# Nanobody variants against a CheX-like protein

The target is a chemotaxis phosphatase CheX-like domain-containing protein from Candidatus Koribacter versatilis.

Target sequence: MLSVEEMIVAIRQEDLIAMNEQMWAAMLGIPLASTEFGGAVIHGQGYIGACVQLVGAWEGAVRLDCSTGLAQLAARRFLAKTPEDLTIDDLRDTVGELTNMVAGSVKALVAQPTHVSLPSVADGADYDLTVRGGRVLLQCPFEWEGNSMLVSLLERDPEADPLRNCTPFRVQ

Starting nanobody, numbered sequentially along the chain: DVQLQESGGGLVQAGGSLRLSCAASGSTSGIRAMGWWRQAPGKEREFVARIFRKSIILLADSVKGRFTISIDSAENTLALQMNRLKPEDTAVYYCFAFANRLYWGQGTQVTVSS

Predicted structure:
């Protein structure tokens, strides 16, 4: 059945926080800081969301929901582009790649063999990368200069719909 | 695992130049990015430069125009050319590599005397 003890021991909230703070600092030069989750909606309008599935002996997903302002800063730094050269696809690609990096780090901590999917990315007012298809294990909110990001780690709930709700909807 | 070894630090007069190197060994095929951080006495660590996928370069504003980062893709050897050095560049410089996680070197001291 599920190996809850291995999952709990392998991945802690502190690990997910450290992964993201280190990645943003090292890759982007952004000293992202973890915060308390205040119950605010961190997805949808004004956000770009990405989801990467982990598939195999252990199944789950990593979600990253990033405010548009933070996504813009990240994309400029990640791709070394000026604001004039930056496109919406650059933002999507950046958020997707950052999510993929987090998923790869999660894969390294999971004791069971798993494979990382390609990222699914959504933006705009109508997107909803819901967690209904999976059980949320960890959520880590972050802030930088008035911008926010939420990183979520989900486990597949075998009694629920598959992680299809993690797949983005593109309205545009 | 990835192991990183820095070299090239030392003492230099303001206005001078140094070239730092960082050699990566071990499981290097999965490295996606390499770069440099620094920590001056009494200060927090500061991002300096990063090269992503061996071609996309990011430099901190404080070093643009003075520092150049490069990588020898055949040898996974990272270099940081530091020109027009200032006393405020005095720090321990740490190499990092990002693969499945971050790996850090031990650091190399750079001291810029006035």
């Amino acid at each position: 059945m599920l190996s809850v003890e291995e999952m709990i021991v392998a991945i802690r909230q502190e690990d997910l926080i450290a992964m993201n703070e280190q990645m943003w600092a090292a890759m982007l030069g952004i000293p992202l800081a973890s915060t308390e989750f205040g119950g605010a909606v961190i997805h949808g309008q004004g956000y770009i969301g990405a989801c990467v599935q982990l598939v195999g002996a252990w199944e789950g997903a990593v979600r990253l929901d990033c405010s548009t302002g933070l996504a813009q800063l990240a994309a400029r730094r990640f791709l070394a582009k000026t604001p004039e050269d930056l496109t919406i696809d650059d933002l999507r690609d950046t958020v997707g790649e950052l999510t993929n990096m987090v998923a790869g780090s999660v894969k390294a901590l999971v004791a069971q063999p798993t494979h990382v999917s390609l990222p699914s990315v959504a933006d705009g007012a109508d997107y909803d990368l819901t967690v209904r298809g999976g059980r949320v294990l960890l959520q880590c909110p972050f802030e930088w200069e008035g911008n926010s990001m939420l990183v979520s780690l989900l486990e597949r709930d075998p009694e629920a719909d598959p992680l299809r709700n993690c797949t983005p909807f593109r309205v545009q | 695992d990835v192991q990183l070894q820095e070299s090239g630090g030392g003492l230099v007069q303001a206005g001078g130049s140094l070239r730092l190197s960082c050699a990566a060994s071990g499981s290097t095929s999965g490295i996606r990015a390499m770069g440099w951080w620094r920590q001056a006495p009494g200060k927090e660590r500061e991002f300096v430069a990063r090269i992503f996928r061996k071609s996309i370069i990011l430099l901190a504003d404080s070093v643009k125009g003075r520092f150049t980062i490069s990588i020898d893709s055949a040898e996974n050897t990272l270099a940081l050319q530091m020109n027009r050095l200032k006393p405020e560049d005095t720090a321990v410089y740490y190499c990092f590599a990002f693969a499945n996680r971050l790996y850090w070197g031990q650091g190399t001291q750079v001291t810029v005397s006035s």

All structures and binding effects here are computed, not measured, and may be mistaken.

## Arg32His + Arg101Thr

The binder bearing Arg32His + Arg101Thr is predicted to underperform the incumbent, the starting design. In CDR1, Arg32 forms a salt bridge with target Glu97 and rests against target Met101, while Arg101 in CDR3 only grazes target Ser105. The variant cannot be placed reliably, so its contacts offer no explanation.

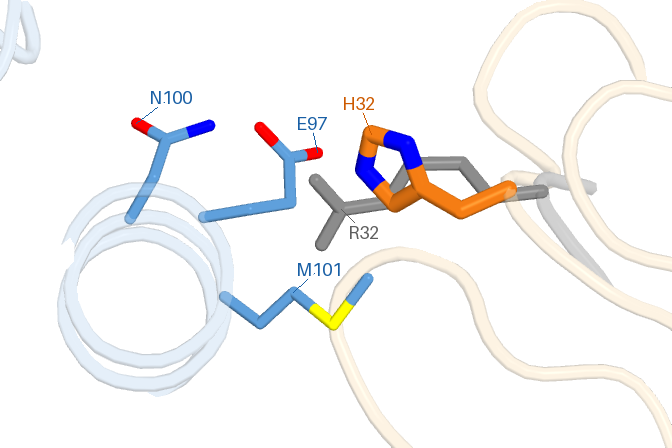
Arg32His near target Glu97, Asn100 and Met101, with the old side chain gray, the new one orange and target residues blue. Throughout, dashed lines are the polar contacts of just the one model drawn; some don't hold up in repeat predictions, and the text doesn't count them.

## Arg32Tyr + Phe52Trp

According to the prediction, the Arg32Tyr + Phe52Trp variant binds worse than the incumbent. Phe52 in CDR2 lies against target Met27 and Phe78. The new aromatic rings may be too bulky for their sites, but the binding geometry is too uncertain to tell.

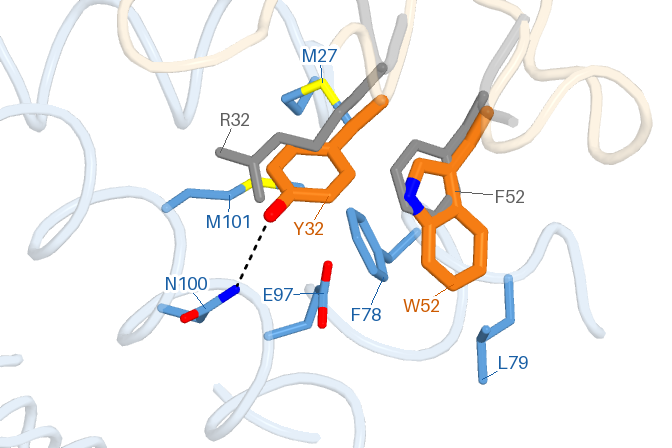
Phe52Trp and Arg32Tyr with target Met27, Phe78, Glu97 and Met101.

## Arg50Lys + Ile56Val

Carrying Arg50Lys + Ile56Val, the binder falls far below the incumbent in predicted binding. In CDR2, Arg50 hydrogen-bonds to the backbone of target Met27 and Phe78, and Ile56 contacts target Leu79. No dependable complex emerges. Lysine keeps the charge but lacks arginine's broad array of hydrogen-bond donors, which may matter here.

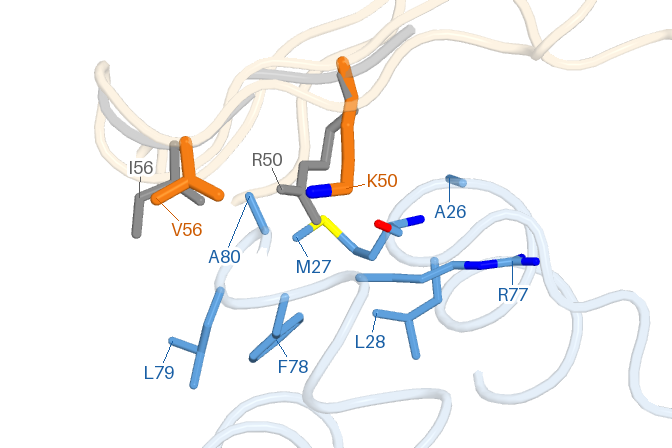
Arg50Lys and Ile56Val with target Met27, Phe78 and Leu79.

## Ile57Arg + Leu58Met

What Ile57Arg + Leu58Met does is reduce predicted binding. In CDR2, Ile57 just brushes target Ala80, whereas Leu58 nestles against target Leu28 and Arg77. The variant's placement is uncertain, leaving both the added charge and the more flexible methionine as possible causes.

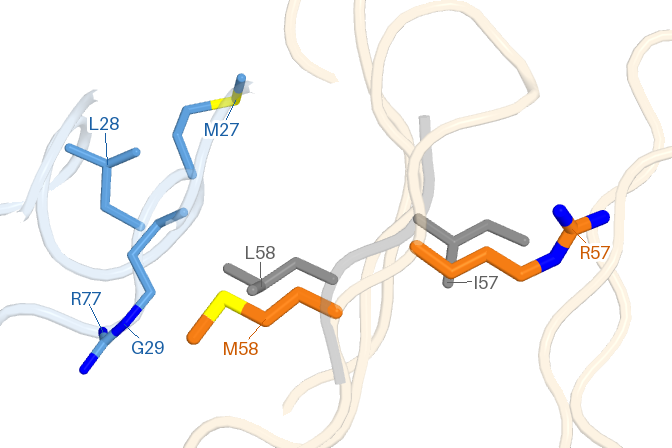
Leu58Met and Ile57Arg near target Met27, Leu28 and Arg77.

## Arg32Val + Phe52Leu

With Arg32Val + Phe52Leu, the binder ends up binding better in the prediction and becomes the incumbent. Val32 gives up the salt bridge to target Glu97 and the contact with Met101, meeting target Met27 instead. Leu52 keeps phenylalanine's partners, target Met27 and Phe78.

The binder's Phe98 trades target Met101 for Gln22 and Ala26, its Trp37 trades Ala26 for Gly29, and Arg50 loses its hydrogen bond to Phe78. Compact nonpolar side chains may suit this hydrophobic patch, though neither mutation can be credited alone.

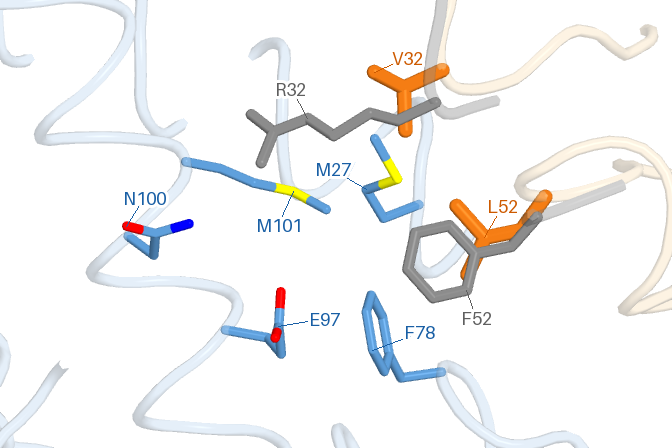
Phe52Leu and Arg32Val with target Met27, Phe78, Glu97 and Met101.

## Leu58Asp + Arg101Asn

If Leu58Asp + Arg101Asn is engineered into the binder, the target is expected to find it a far looser partner. Binder Arg101 now only skims target Gln22, while Leu58 still sits against target Leu28 and Arg77. No reliable arrangement is found. A carboxylate beside Leu28 could be costly, even with arginine nearby.

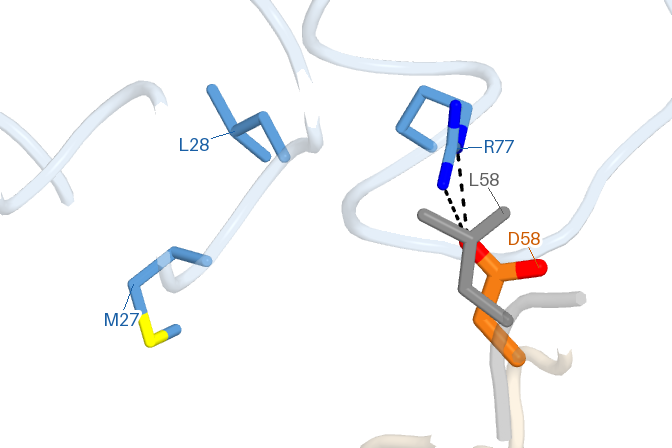
Leu58Asp near target Met27, Leu28 and Arg77.

## Arg53Val + Arg101Ala

The binder bearing Arg53Val + Arg101Ala is predicted to underperform the incumbent by a wide margin. The mutations remove the salt bridge from CDR2's Arg53 to target Glu97 and Arg101's faint contact with target Gln22. With the complex unresolved, the drop cannot be assigned to either loss.

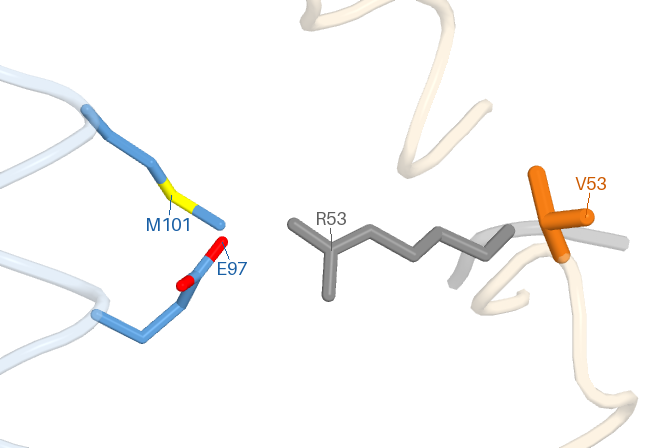
Arg53Val near target Glu97 and Met101.

## Leu58Val + Phe98Tyr

According to the prediction, the Leu58Val + Phe98Tyr variant binds far worse than the incumbent. Val58 leaves target Leu28 and Arg77 for Ala80. In CDR3, Tyr98 keeps target Met23 but loses Gln22, Ala26 and Met27; it now leans on target Met101 and hydrogen-bonds to that residue's backbone and to Ser105.

Elsewhere, contacts with target Met101, Ala26 and Ala108 appear, but binder Phe47 loses target Gly29, and binder Leu102 loses its backbone hydrogen bond to Gln22. The new hydrogen bonds apparently do not repay the disturbed packing.

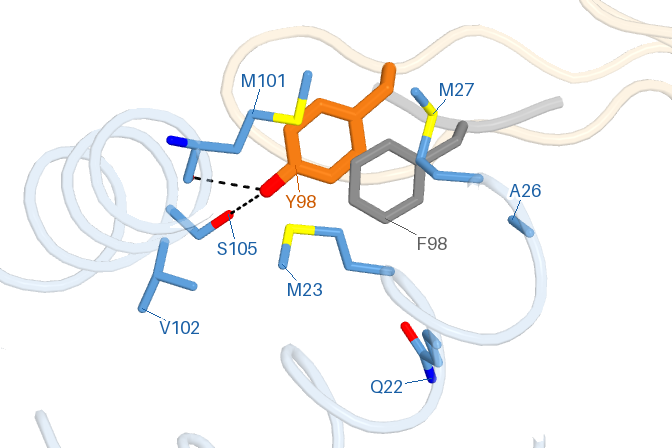
Phe98Tyr among target Gln22, Met23, Met27, Met101 and Ser105.

## Ser55Gly + Phe98Trp

Carrying Ser55Gly + Phe98Trp, the binder outperforms the incumbent in predicted binding and replaces it. Position 55 in CDR2 has no lasting target contact before or after. Trp98 keeps target Gln22 and Met23 and exchanges Ala26 and Met27 for Met101. Its larger ring plausibly spans the methionines well, although glycine could also help by relaxing the loop.

Binder Arg50 regains its bond to target Phe78, Trp37 returns from Gly29 to Ala26, and binder Asn100 reaches target Ala108. Leu102's hydrogen bond to Gln22 and Arg53's salt bridge to Glu97 both disappear, so neither seems essential.

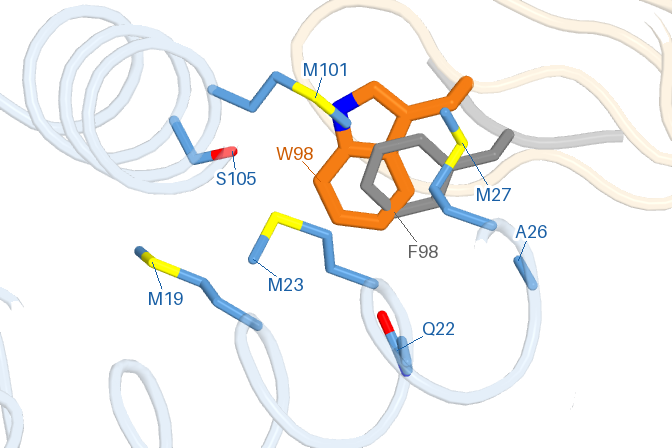
Phe98Trp among target Gln22, Met23, Ala26, Met27 and Met101.

## Arg50Tyr + Leu58Val

What Arg50Tyr + Leu58Val does is sharply reduce predicted binding. No trustworthy structure results. Tyrosine is unlikely to reproduce Arg50's bonds to the backbone of target Met27 and Phe78, and valine has less reach than leucine toward target Leu28 and Arg77.

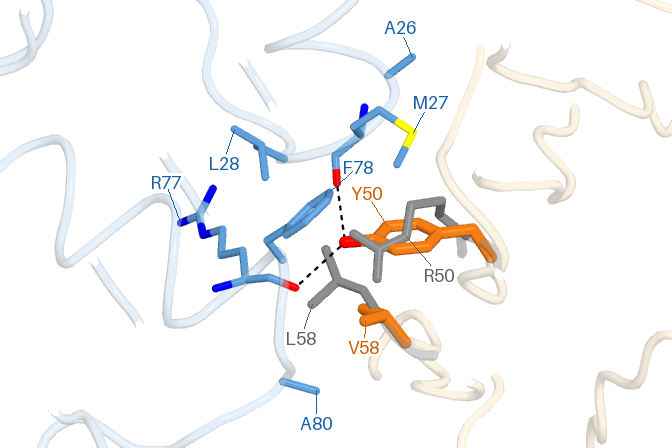
Arg50Tyr and Leu58Val with target Met27, Leu28, Arg77 and Phe78.

## Arg50Trp + Trp98His

With Arg50Trp + Trp98His, the binder ends up binding far worse in the prediction, with no settled orientation. A rigid indole replaces the arginine that bonds to the target backbone, and a small polar ring replaces the tryptophan covering target Gln22, Met23 and Met101. Either could account for the drop.

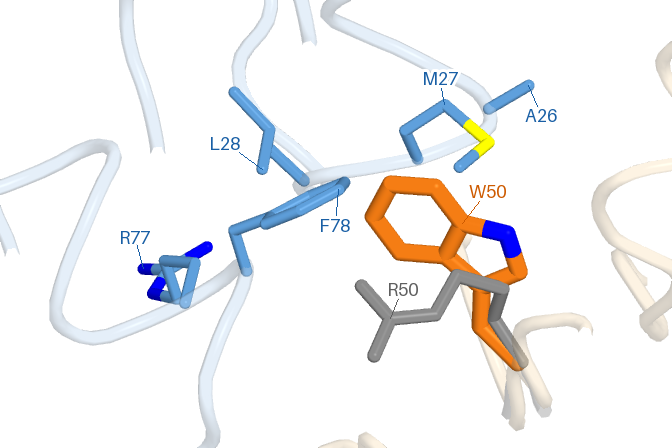
Arg50Trp, overlaid on the earlier design's pose, near target Met27, Arg77 and Phe78.

## Arg50Gly + Ile56Leu

If Arg50Gly + Ile56Leu is engineered into the binder, the target is expected to find it a much looser partner. Glycine removes the side chain that bonds to target Met27 and Phe78, while leucine reshapes the one facing target Leu79. The deletion is the likelier cause, but no reliable complex is available to confirm it.

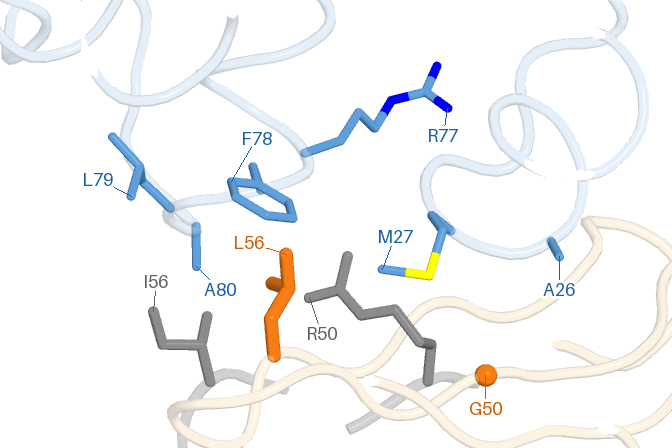
Ile56Leu and Arg50Gly with target Met27, Phe78 and Leu79.

## Ala33Tyr + Arg50Tyr

The binder bearing Ala33Tyr + Arg50Tyr is predicted to underperform the incumbent severely. Ala33 in CDR1 and Arg50 both touch target Met27. The variant's position is undetermined; the rings might crowd that methionine while also sacrificing arginine's hydrogen bonds.

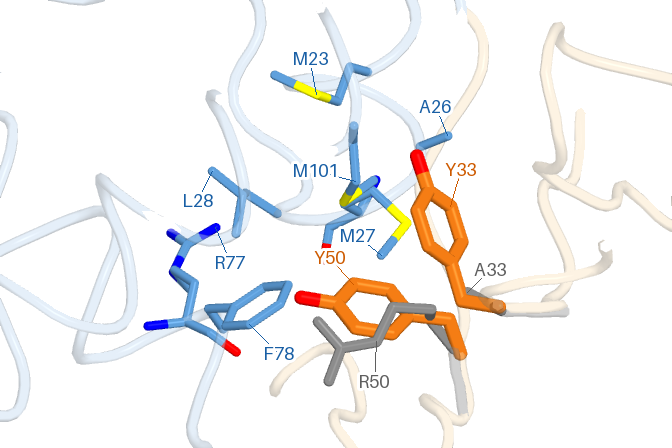
Arg50Tyr and Ala33Tyr, overlaid on the earlier design's pose, around target Met27 and Phe78.

## Ala33Gly

According to the prediction, the Ala33Gly variant binds better than the incumbent and takes its place. Without the methyl group, position 33 hardly reaches target Met27. However, binder Trp98 now contacts Met27, and Val32 gains target Met101. This lone mutation suggests that a little extra room or backbone freedom lets neighboring side chains seat better.

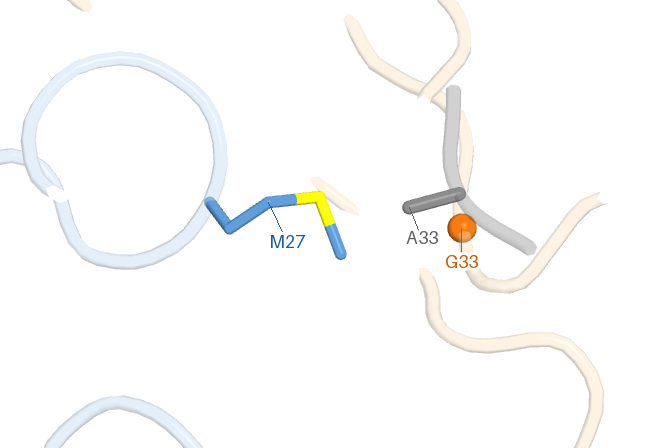
Ala33Gly beside target Met27.

## Leu58Pro + Leu102Trp

Carrying Leu58Pro + Leu102Trp, the binder lands far behind the incumbent in predicted binding, and its placement is unreliable. Proline may distort the backbone where Leu58 meets target Leu28 and Arg77. Tryptophan may be too large for the spot that CDR3's Leu102 fills against target Gln22 and Ala26.

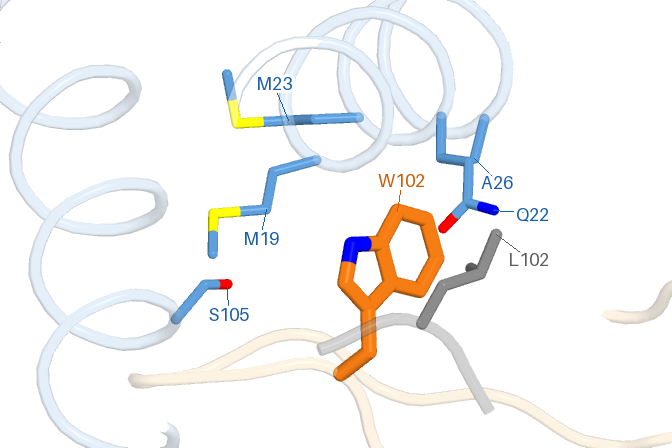
Leu102Trp near target Met19, Gln22 and Ala26.

## Leu52Thr + Leu102Met

What Leu52Thr + Leu102Met does is reduce predicted binding. Leu52 rests firmly against target Phe78, whereas the shorter, polar Thr52 makes only glancing contact with Phe78 and Met27. Met102 retains target Gln22 and Ala26, which points tentatively to weaker packing at position 52.

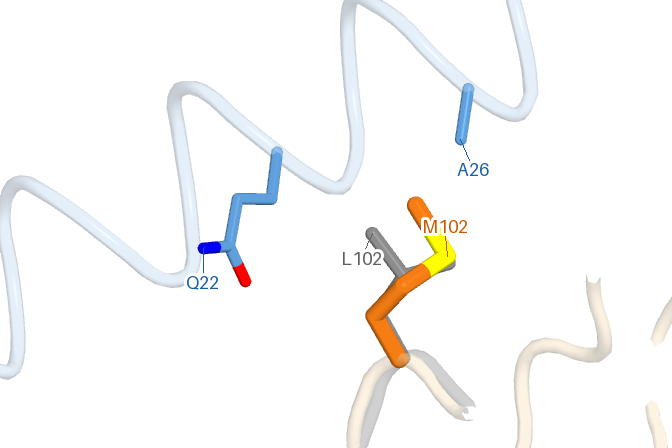
Leu102Met beside target Gln22 and Ala26.

## Arg50Met + Leu52Ile

With Arg50Met + Leu52Ile, the binder ends up binding far worse in the prediction. The incumbent's Arg50 bonds to the backbone of target Met27, Arg77 and Phe78, which methionine's side chain cannot do. Isoleucine also changes the shape presented to Phe78. No credible complex emerges, and the effects cannot be separated.

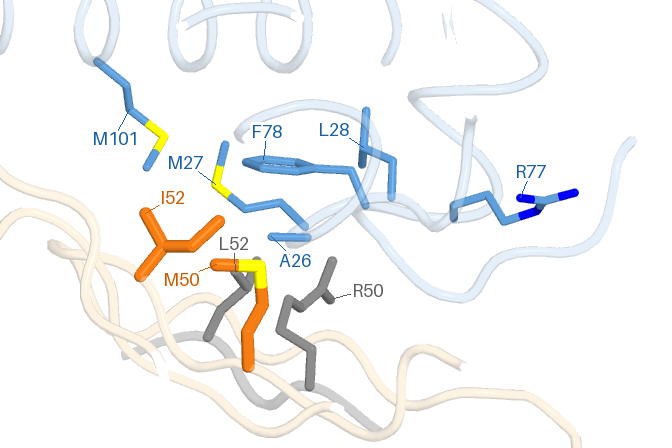
Arg50Met and Leu52Ile with target Met27, Arg77 and Phe78.

## Final design

The best design carries Arg32Val + Ala33Gly + Phe52Leu + Ser55Gly + Phe98Trp. It is predicted to bind far better than the start, and its interface is modelled with confidence.

Final sequence: DVQLQESGGGLVQAGGSLRLSCAASGSTSGIVGMGWWRQAPGKEREFVARILRKGIILLADSVKGRFTISIDSAENTLALQMNRLKPEDTAVYYCFAWANRLYWGQGTQVTVSS

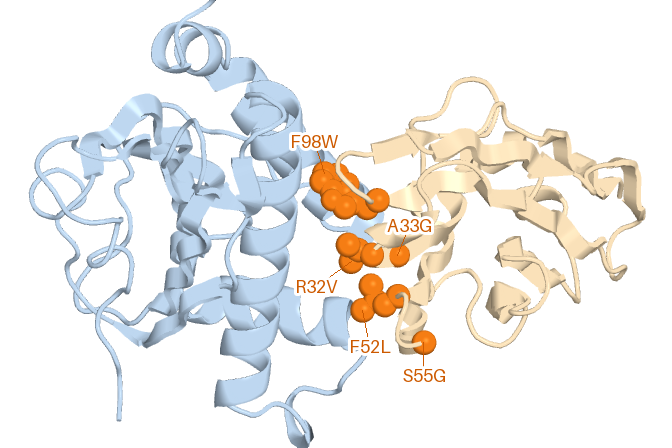
The final complex, with the target pale blue, the binder pale orange and side chains that differ from the start as orange spheres.

## What this target wants

The predictions favor a largely nonpolar binder surface around target Met27, anchored by Arg50's hydrogen bonds to the backbone of Met27, Arg77 and Phe78. They favor Trp98 across target Gln22, Met23, Met27 and Met101, with compact Val32 beside Met101 and glycine leaving room at 33.

Aliphatic side chains suit the neighboring sites: Leu52 against target Phe78, Ile56 against Leu79, Leu58 against Leu28 and Arg77, and Leu102 against Gln22 and Ala26. The binder's Trp37, Phe47 and Phe96 cover target Ala25, Ala26 and Gly29, and its Asn100 backbone bonds to target Ser105. Salt bridges to target Glu97 appear dispensable.

The predictions disfavor replacing binder Arg50 or Leu58, adding bulky rings at 32, 33 or 52, and placing polar residues at 52 or 98. Variants changing binder Arg101 also fare poorly, which its faint contacts do not explain. Each of these cautions comes from paired mutations, so the blame on any single position remains an inference.